Side-chain substitutions at a nanobody interface with inosose dehydratase

The starting design was a 119-residue nanobody (VHH), modelled against inosose dehydratase with all three CDRs and part of its framework in contact. All structures and effects on binding described here were predicted by computation, and none was measured. Residues are numbered sequentially along each chain, without an antibody numbering scheme.

Target sequence: MARPPVALQLYSLREDCPKDFPGVLKKVAKMGYAGVEFAGYHGYAAADLRRILDDLGLKVAGTHLGIEALLGDALAKTLDFNVELGNRYLIIPGLPPDYTCSLDAWERTAGVFNRLADLLAPHGMFTGYHNHHTEFQMIAGRRPIEVFLENTGSRVCFQPDNGNAMHGGGDVVPYIERFAGRSRTVHLKEFAKANPKALIGEGDTDWPRVFKACETVGGTEWYIVEQESYPAAPLESVEICLKNLRRLGRG

Starting nanobody sequence: EVQLQESGGGLVQAGGSLRLSCAASGRTSSNYDYGWFRQAPGKEREFVAEIGSIGGRTYYADSVKGRFTISRDNAKNTVYLQMNSLKPEDTAVYYCAAVDQGKGLKIYWGQGTQVTVSS

The two are predicted to dock like this:
């Protein structure tokens, strides 16, 4: 079975990217990452980023953006940018409180995502939700992630982050399995109770179990490294993450 | 520059089967993802199925899972949609789409083929 290529979520390098975005992208390519997921564009136009990525042989694995970028008049600009960039995945990594404050709010939020998915489909694009720890914590006896996924259709992606789920006492694997084919992109973030700076392969995560779910039923096209706490410099840390993934047979 | 031509549509009774074909010509690539969409009268175009370029991963709308199968033959530059256990609500114009991510995101559409499922 073909294994997904490995990209880097550029938020992992959020201190480096504003200083020299093309230089950071060059270093990421030299490490051997196949692609990147954006977290902002640091003042660069889509055409310029496209040219830089093409020159470096990097593909686009997605972008994290706020939901406001997909609403109202902003949607057309977001579509144009991402068409030029060559991106299919428009992932929301967090929502304002009025979207998330109750189970009823989560059901209405699911409706918003369903409508966005319908609008994006003719453009070959997807929206979806990236979990934090809070989506695995109970509201009125239910986990918000469960309510969200139950109430959204197959074109609303779930971008699981098991490191975030474990921090919240949860586990993404049952949801990847139950909502098969919806985890087209997946965050790889380590969790270690004893070491919050642990790199991929160095903590408590059962990586073979996560990979099996993604590769058998998840529909996963991209693994995406995200590291937010660092035992060394951020650039060194994400390079070690890729080396550790290669030792696990991915990358 | 890729051109997509659908065929195989027609009238069929509920419970029946049809096989749609989408022939790709011009500048084709094994690296394109291919998909099927459909549009019923008075409704928006909706996703039906997708087949990926590498690994052959397939994706389906919930409404067609278990009844429809997408496949591709790269040697013939052709994508297929096998539609079994057809229902009147499957009545629509079916469109083939090719997704190219190599030079920006580009979607190529066919002209569509009518599928009509009688009760």
């Amino acid at each position: 079975m073909a294994r997904p290529p490995v990209a880097l979520q550029l938020y992992s390098l959020r201190e480096d990217c504003p200083k020299d975005f093309p230089g950071v992208l060059k270093k990421v390519a030299k490490m051997g990452y196949a692609g990147v997921e954006f977290a902002g564009y640091h003042g660069y136009a889509a055409a310029d980023l496209r040219r830089i990525l093409d020159d470096l042989g990097l593909k686009v694995a997605g972008t994290h953006l706020g939901i406001e970028a997909l609403l109202g008049d902003a949607l057309a600009k977001t579509l144009d940018f991402n068409v030029e960039l060559g991106n299919r995945y428009l992932i929301i990594p967090g929502l304002p409180p009025d979207y998330t404050c109750s189970l009823d709010a989560w059901e209405r939020t699911a409706g918003v995502f369903n409508r966005l998915a319908d609008l994006l489909a003719p453009h070959g694009m997807f929206t979806g939700y990236h979990n934090h720890h809070t989506e695995f914590q109970m509201i009125a006896g239910r986990r918000p992630i469960e309510v969200f996924l139950e109430n959204t259709g197959s074109r609303v992606c779930f971008q699981p982050d098991n490191g975030n789920a474990m921090h919240g006492g949860g586990d993404v694997v049952p949801y990847i399995e139950r909502f098969a084919g919806r985890s087209r992109t997946v965050h790889l973030k380590e969790f270690a109770k004893a070491n919050p700076k642990a790199l991929i392969g160095e903590g408590d995560t059962d990586w073979p179990r996560v990979f099996k779910a993604c590769e058998t039923v998840g529909g996963t096209e991209w693994y995406i490294v995200e590291q937010e706490s660092y035992p060394a410099a951020p650039l060194e840390s994400v390079e070690i993450c890729l080396k550790n993934l290669r030792r696990l047979g991915r990358g | 520059e890729v051109q997509l031509q659908e065929s195989g549509g027609g009238l069929v009774q509920a419970g029946g089967s049809l096989r749609l074909s989408c022939a790709a010509s011009g500048r084709t690539s094994s690296n394109y993802d291919y998909g099927w969409f459909r549009q019923a009268p008075g409704k928006e175009r909706e996703f039906v199925a997708e087949i990926g370029s590498i690994g052959g991963r397939t994706y389906y709308a919930d409404s067609v899972k278990g009844r429809f199968t997408i496949s591709r033959d790269n040697a013939k530059n052709t994508v297929y949609l096998q539609m079994n256990s057809l229902k009147p609500e499957d009545t629509a114009v079916y469109y083939c789409a090719a997704v190219d991510q190599g030079k920006g995101l580009k979607i190529y559409w066919g002209q569509g083929t009518q599928v009509t499922v009688s009760s």

The nanobody's Asp33 and Glu50 formed salt bridges with the target's Arg88, and Glu50 also paired with Arg184. In CDR2, Arg57 and Tyr59 lay against the target loop around Gly219, while CDR3 covered the target's Val83, Gly86, Arg88 and His123. The framework residues Phe37, Phe47 and Trp109 rested on the target's Ala121, Arg155 and Pro122, respectively. Each round altered the best design so far, termed the template.

According to the structural model, R57H with Q101M, in the first round, decreased binding. In the template, Arg57 had hydrogen-bonded to the backbone of the target's Ala2 and Thr220, and Gln101 to that of Gly86. The variant had no reliable pose. Histidine's shorter reach may have mattered, but the two substitutions could not be separated.

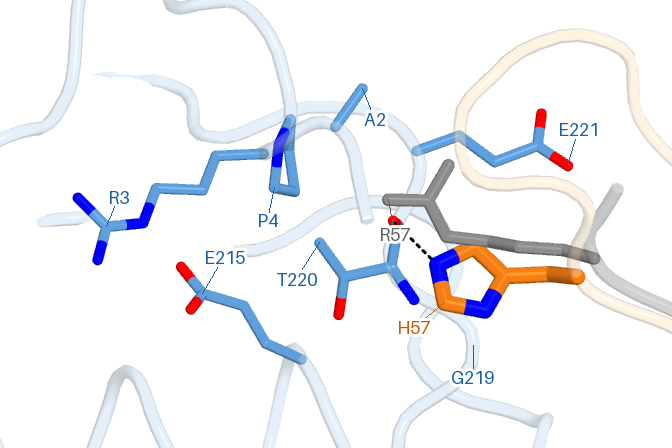
R57H near the target's Ala2, Gly219 and Thr220, with the old side chain in gray, the new in orange and target residues in blue. Throughout, dashed lines are the polar contacts of just the one model drawn; the text counts only contacts that most of the models share.

In the second round, the L105W variant was predicted to perform far worse than the template. Leu105 in CDR3 had shared a backbone hydrogen bond with the target's Val83 and nestled against Val83, Gly86 and Met125. With tryptophan the model could not place the nanobody confidently, suggesting that the indole was too large for this site.

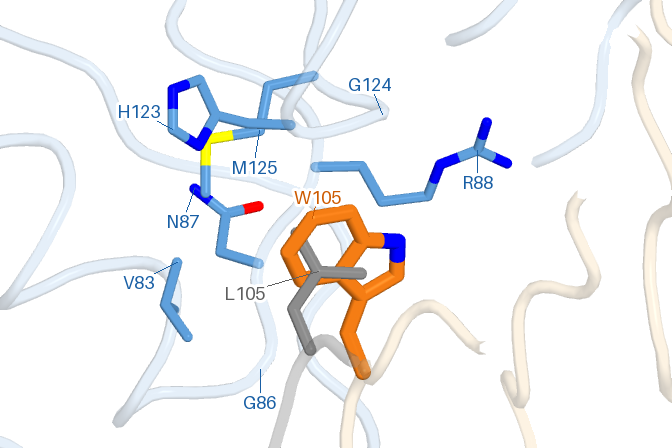
L105W beside the target's Val83, Gly86 and Met125.

The computed outcome for S53G, Q101L and G102S, in the third round, was a large loss, and no dependable pose emerged. Of these nanobody positions, only Gln101 had made steady contacts, with the target's Gly86 and Arg88. Adding or removing glycine can alter a loop's shape, but the contacts did not identify a cause.

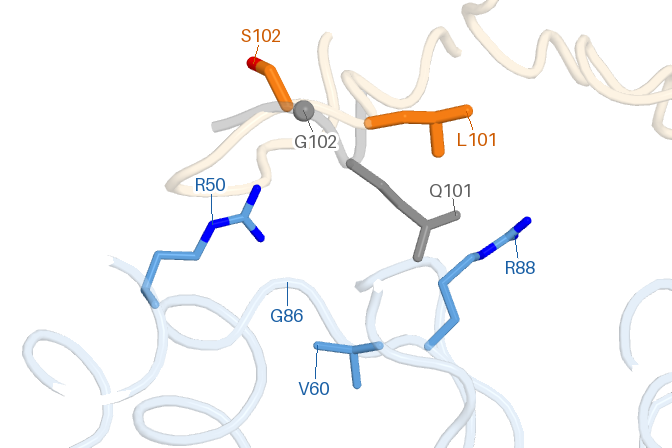
Q101L and G102S, overlaid on the template's pose, near the target's Gly86 and Arg88.

Given Y59N and K103D in the fourth round, the model expected greatly diminished binding and left the pose unresolved. Tyr59 had lain against the target's Arg184 and Gly219, hydrogen-bonding to Glu221 and the Gly219 backbone, whereas Lys103 had only grazed the target's Arg50. Asparagine probably lacked the ring's reach and surface, although the charge reversal at 103 may also have contributed.

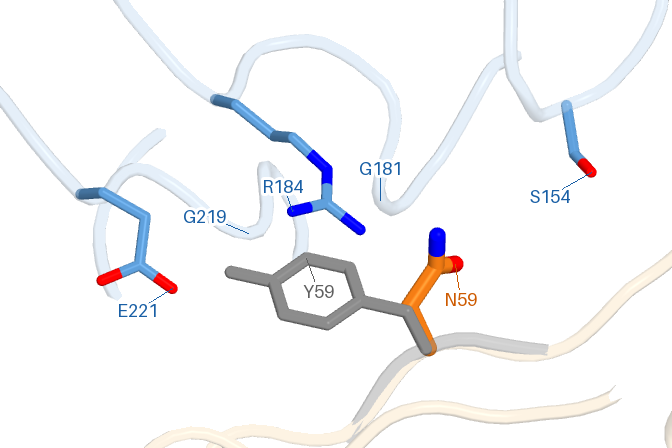
Y59N, overlaid on the template's pose, near the target's Arg184, Gly219 and Glu221.

In the fifth round, G104W sharply decreased modelled binding. Gly104 in CDR3 had skirted the target's Arg50, Val83, Glu84 and Gly86, and its replacement left no credible pose. Glycine may have been needed because space was tight, or because the loop required a backbone conformation that other residues disfavor.

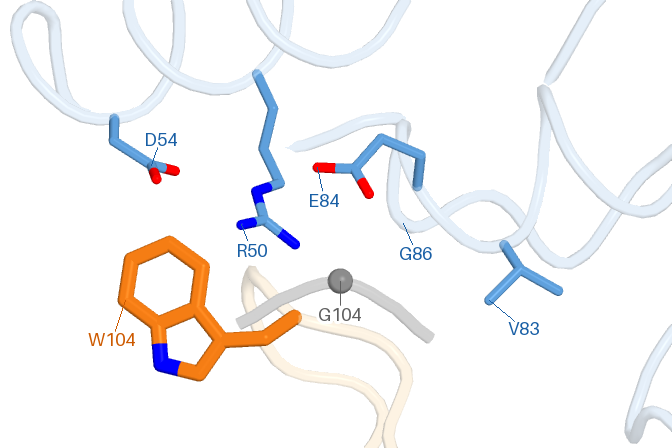
G104W beside the target's Arg50, Val83, Glu84 and Gly86.

The sixth-round variant, carrying R57L, Y59V and L105F, performed far worse than the template in the prediction, and its placement was uncertain. Leucine and valine could not supply the side-chain hydrogen bonds of the nanobody's Arg57 and Tyr59, and phenylalanine brought a ring to the site by the target's Val83. Any of these could have been responsible.

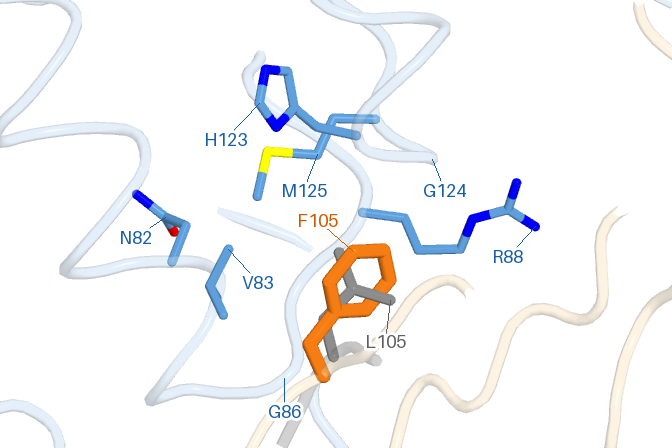
L105F, overlaid on the template's pose, near the target's Val83, Gly86 and Met125.

For L105I with I107L, in the seventh round, the predicted result was a loss. Ile105 kept the backbone hydrogen bond to the target's Val83 but exchanged contact with Met125 for Asn87 and Arg88. Leu107 still touched the target's His123 and added Pro122. Since both substitutions merely moved a branch point, side-chain shape appeared to matter at one or both positions.

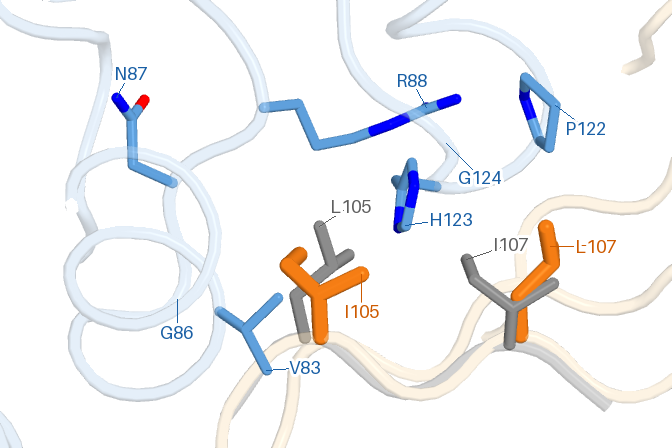
L105I and I107L against the target's Val83, Arg88, Pro122 and His123.

With K103R, in the eighth round, the model anticipated much weaker binding and offered no trustworthy pose. The substitution preserved charge, and Lys103 had scarcely met the target's Arg50, so the contacts did not explain an effect this large.

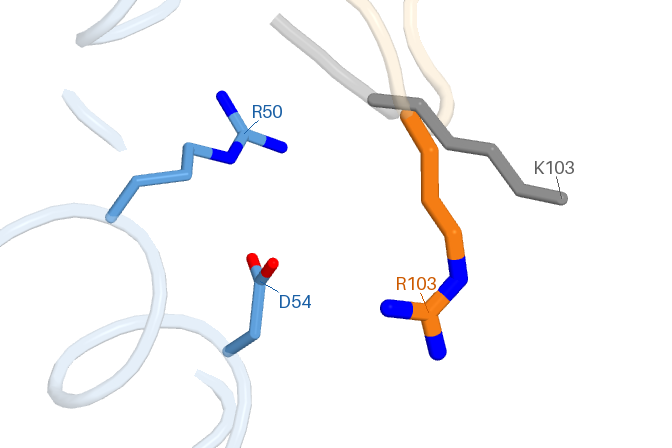
K103R, overlaid on the template's pose, near the target's Arg50 and Asp54.

According to the model, Q101L with I107V greatly increased binding in the ninth round, and this variant became the template. Leu101 gave up the hydrogen bond to the target's Gly86 but still lay against Arg88, and the smaller Val107 retained contact with His123. Leucine may have suited the aliphatic stem of Arg88, though neither substitution could be credited alone. Q101L had also been present in the third round, so that loss probably owed something to its companions.

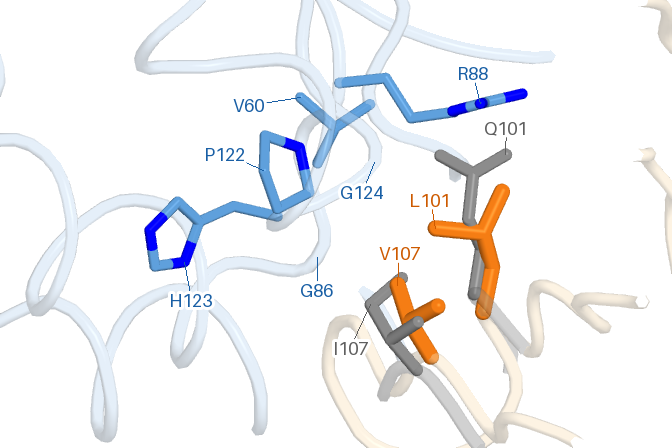
Q101L and I107V beside the target's Gly86, Arg88 and His123.

In the tenth round, the V99I variant was computed to perform better than the template and replaced it. This CDR3 position rested on the target's Arg88 both before and after. The extra carbon of isoleucine plausibly improved the fit against the arginine while preserving valine's β-branching.

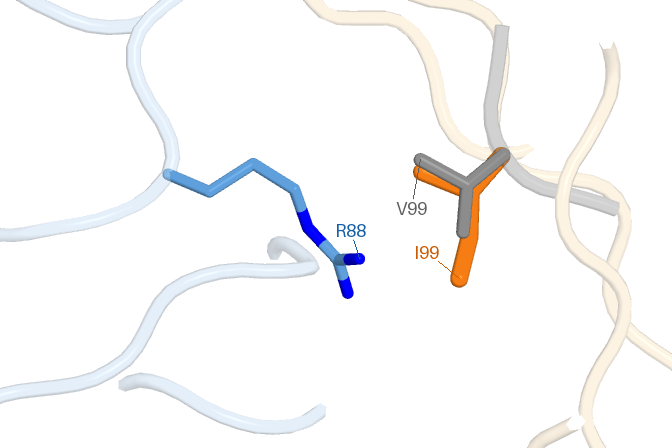
V99I against the target's Arg88.

The modelled outcome of E50Y, G104K and L105W, in the eleventh round, was a heavy loss, with no well-defined pose. Tyrosine removed the charge that had paired the nanobody's Glu50 with the target's Arg88 and Arg184, and lysine introduced a positive charge near the target's Arg50. Because L105W had been very unfavorable by itself, the cost of the other two remained unknown.

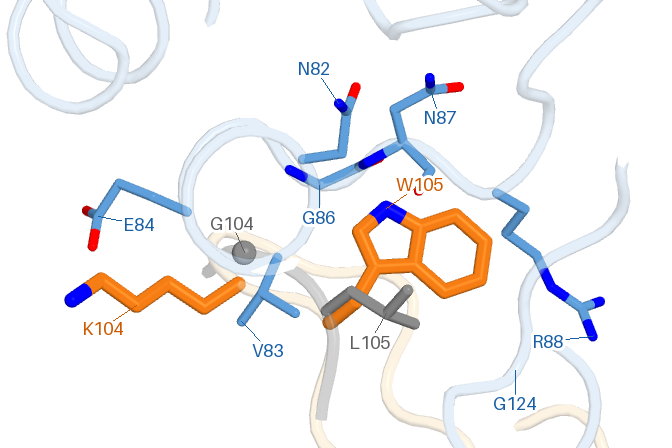
L105W and G104K, overlaid on the template's pose, near the target's Val83, Glu84 and Gly86.

Given I99S and G104N in the twelfth round, expected binding was greatly diminished, and the model settled on no pose with confidence. Serine offered little of the nonpolar surface that Ile99 had presented to the target's Arg88, and asparagine put a side chain where Gly104 had passed close to Val83. Either could have accounted for the result.

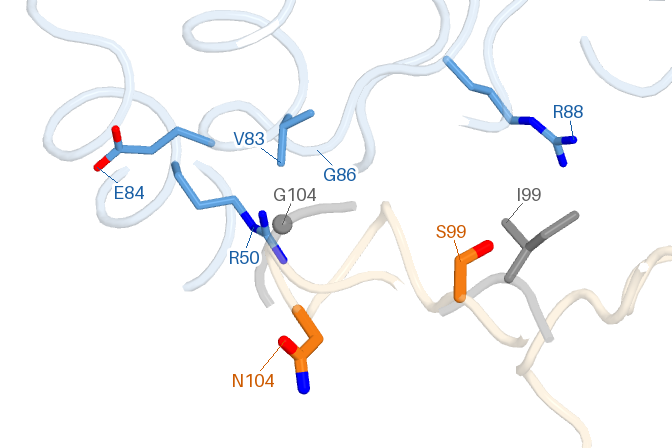
G104N and I99S near the target's Val83, Glu84 and Arg88.

In the thirteenth round, Y32W, G52T and G55V together increased predicted binding, and all were carried into the template. None of these positions had touched the target steadily, and Trp32 still did not. In CDR2, however, Thr52 hydrogen-bonded to the target's Glu221, while Val55 leaned on Glu221 and formed a backbone hydrogen bond with Ala2. The nanobody's Arg57 relinquished its hydrogen bond to Ala2 and a salt bridge it had by then formed with Glu221, instead touching Met1 and hydrogen-bonding to the Glu215 backbone. Closer engagement of Glu221 was a plausible source of the gain, although no substitution was isolated.

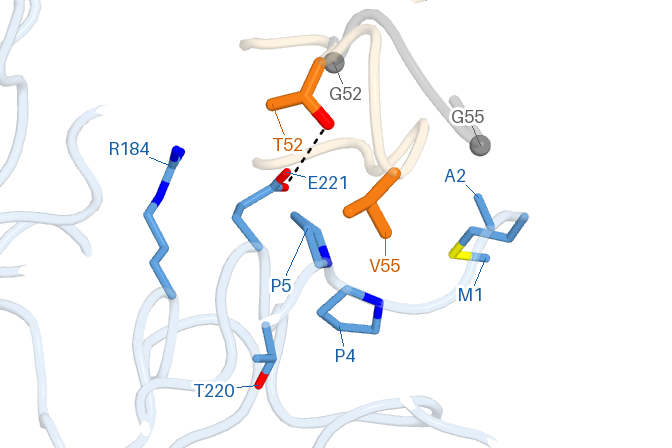
G55V and G52T near the target's Ala2 and Glu221, with the earlier nanobody overlaid on the new pose.

The fourteenth-round variant, with T28I, V55G and V107L, was predicted to perform worse than the template. Position 28 made no steady contact in either form, and Leu107 added the target's Gly124 to its contact with His123. Gly55 lost hold of the target's Ala2 and Glu221 and only brushed Met1. The nanobody's Thr52 also left Glu221, and Arg57 returned to Ala2 and Glu221. This suggested that Val55 supported the rearranged CDR2, but the other substitutions might have shared in the loss.

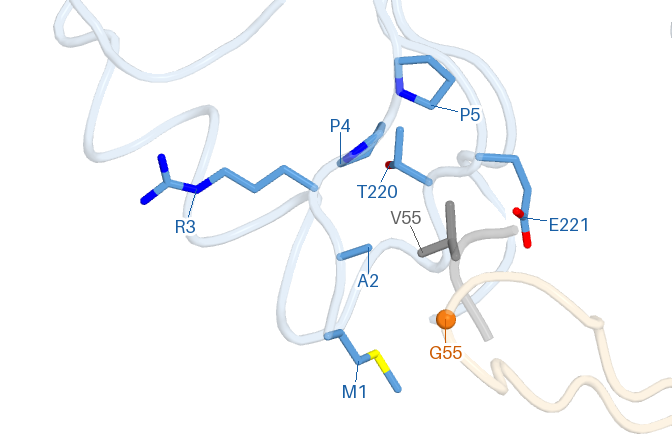
V55G near the target's Met1, Ala2 and Glu221.

For G104S with V107T, in the fifteenth round, the computed outcome was a large loss, without a convincing pose. Serine added a small side chain where Gly104 had approached the target's Val83, and threonine replaced a methyl of Val107 with a hydroxyl beside His123. Crowding, loop strain or the added polarity could each have played a part.

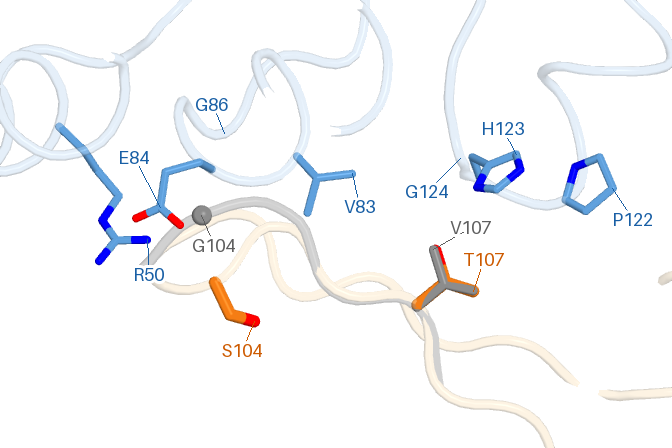
V107T and G104S, overlaid on the template's pose, near the target's Val83 and His123.

The best design was therefore that of the thirteenth round, which carried Y32W, G52T, G55V, V99I, Q101L and I107V. Its interface was modelled with confidence, and its predicted binding was far better than that of the starting design.

Final nanobody sequence: EVQLQESGGGLVQAGGSLRLSCAASGRTSSNWDYGWFRQAPGKEREFVAEITSIVGRTYYADSVKGRFTISRDNAKNTVYLQMNSLKPEDTAVYYCAAIDLGKGLKVYWGQGTQVTVSS

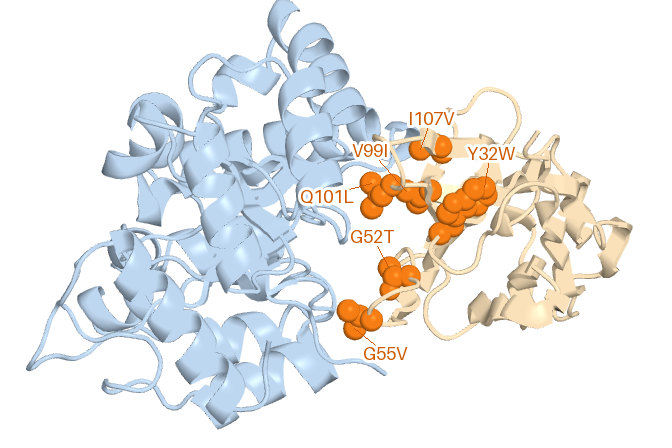
The whole final complex, with the target in pale blue, the nanobody in pale orange and side chains that differ from the start as orange spheres.

Overall, the predictions favored a nanobody that surrounded the target's Arg88 with acidic residues at 33 and 50 and aliphatic ones at 99 and 101, with Ile99 the only gain traced to a single substitution. Around the target's Glu221 and Gly219, they favored the polar groups of Thr52, Arg57 and Tyr59, accompanied by Val55. Leu105 suited the site between the target's Val83 and Met125, and Val107 the surface of His123, while the framework aromatics remained in contact but went untested. The changes to avoid, on these predictions, were tryptophan at 105, arginine at 103 and probably any side chain at 104. Replacing Glu50, Arg57 or Tyr59, or placing leucine or threonine at 107, also accompanied predicted losses, though only in combination with other substitutions.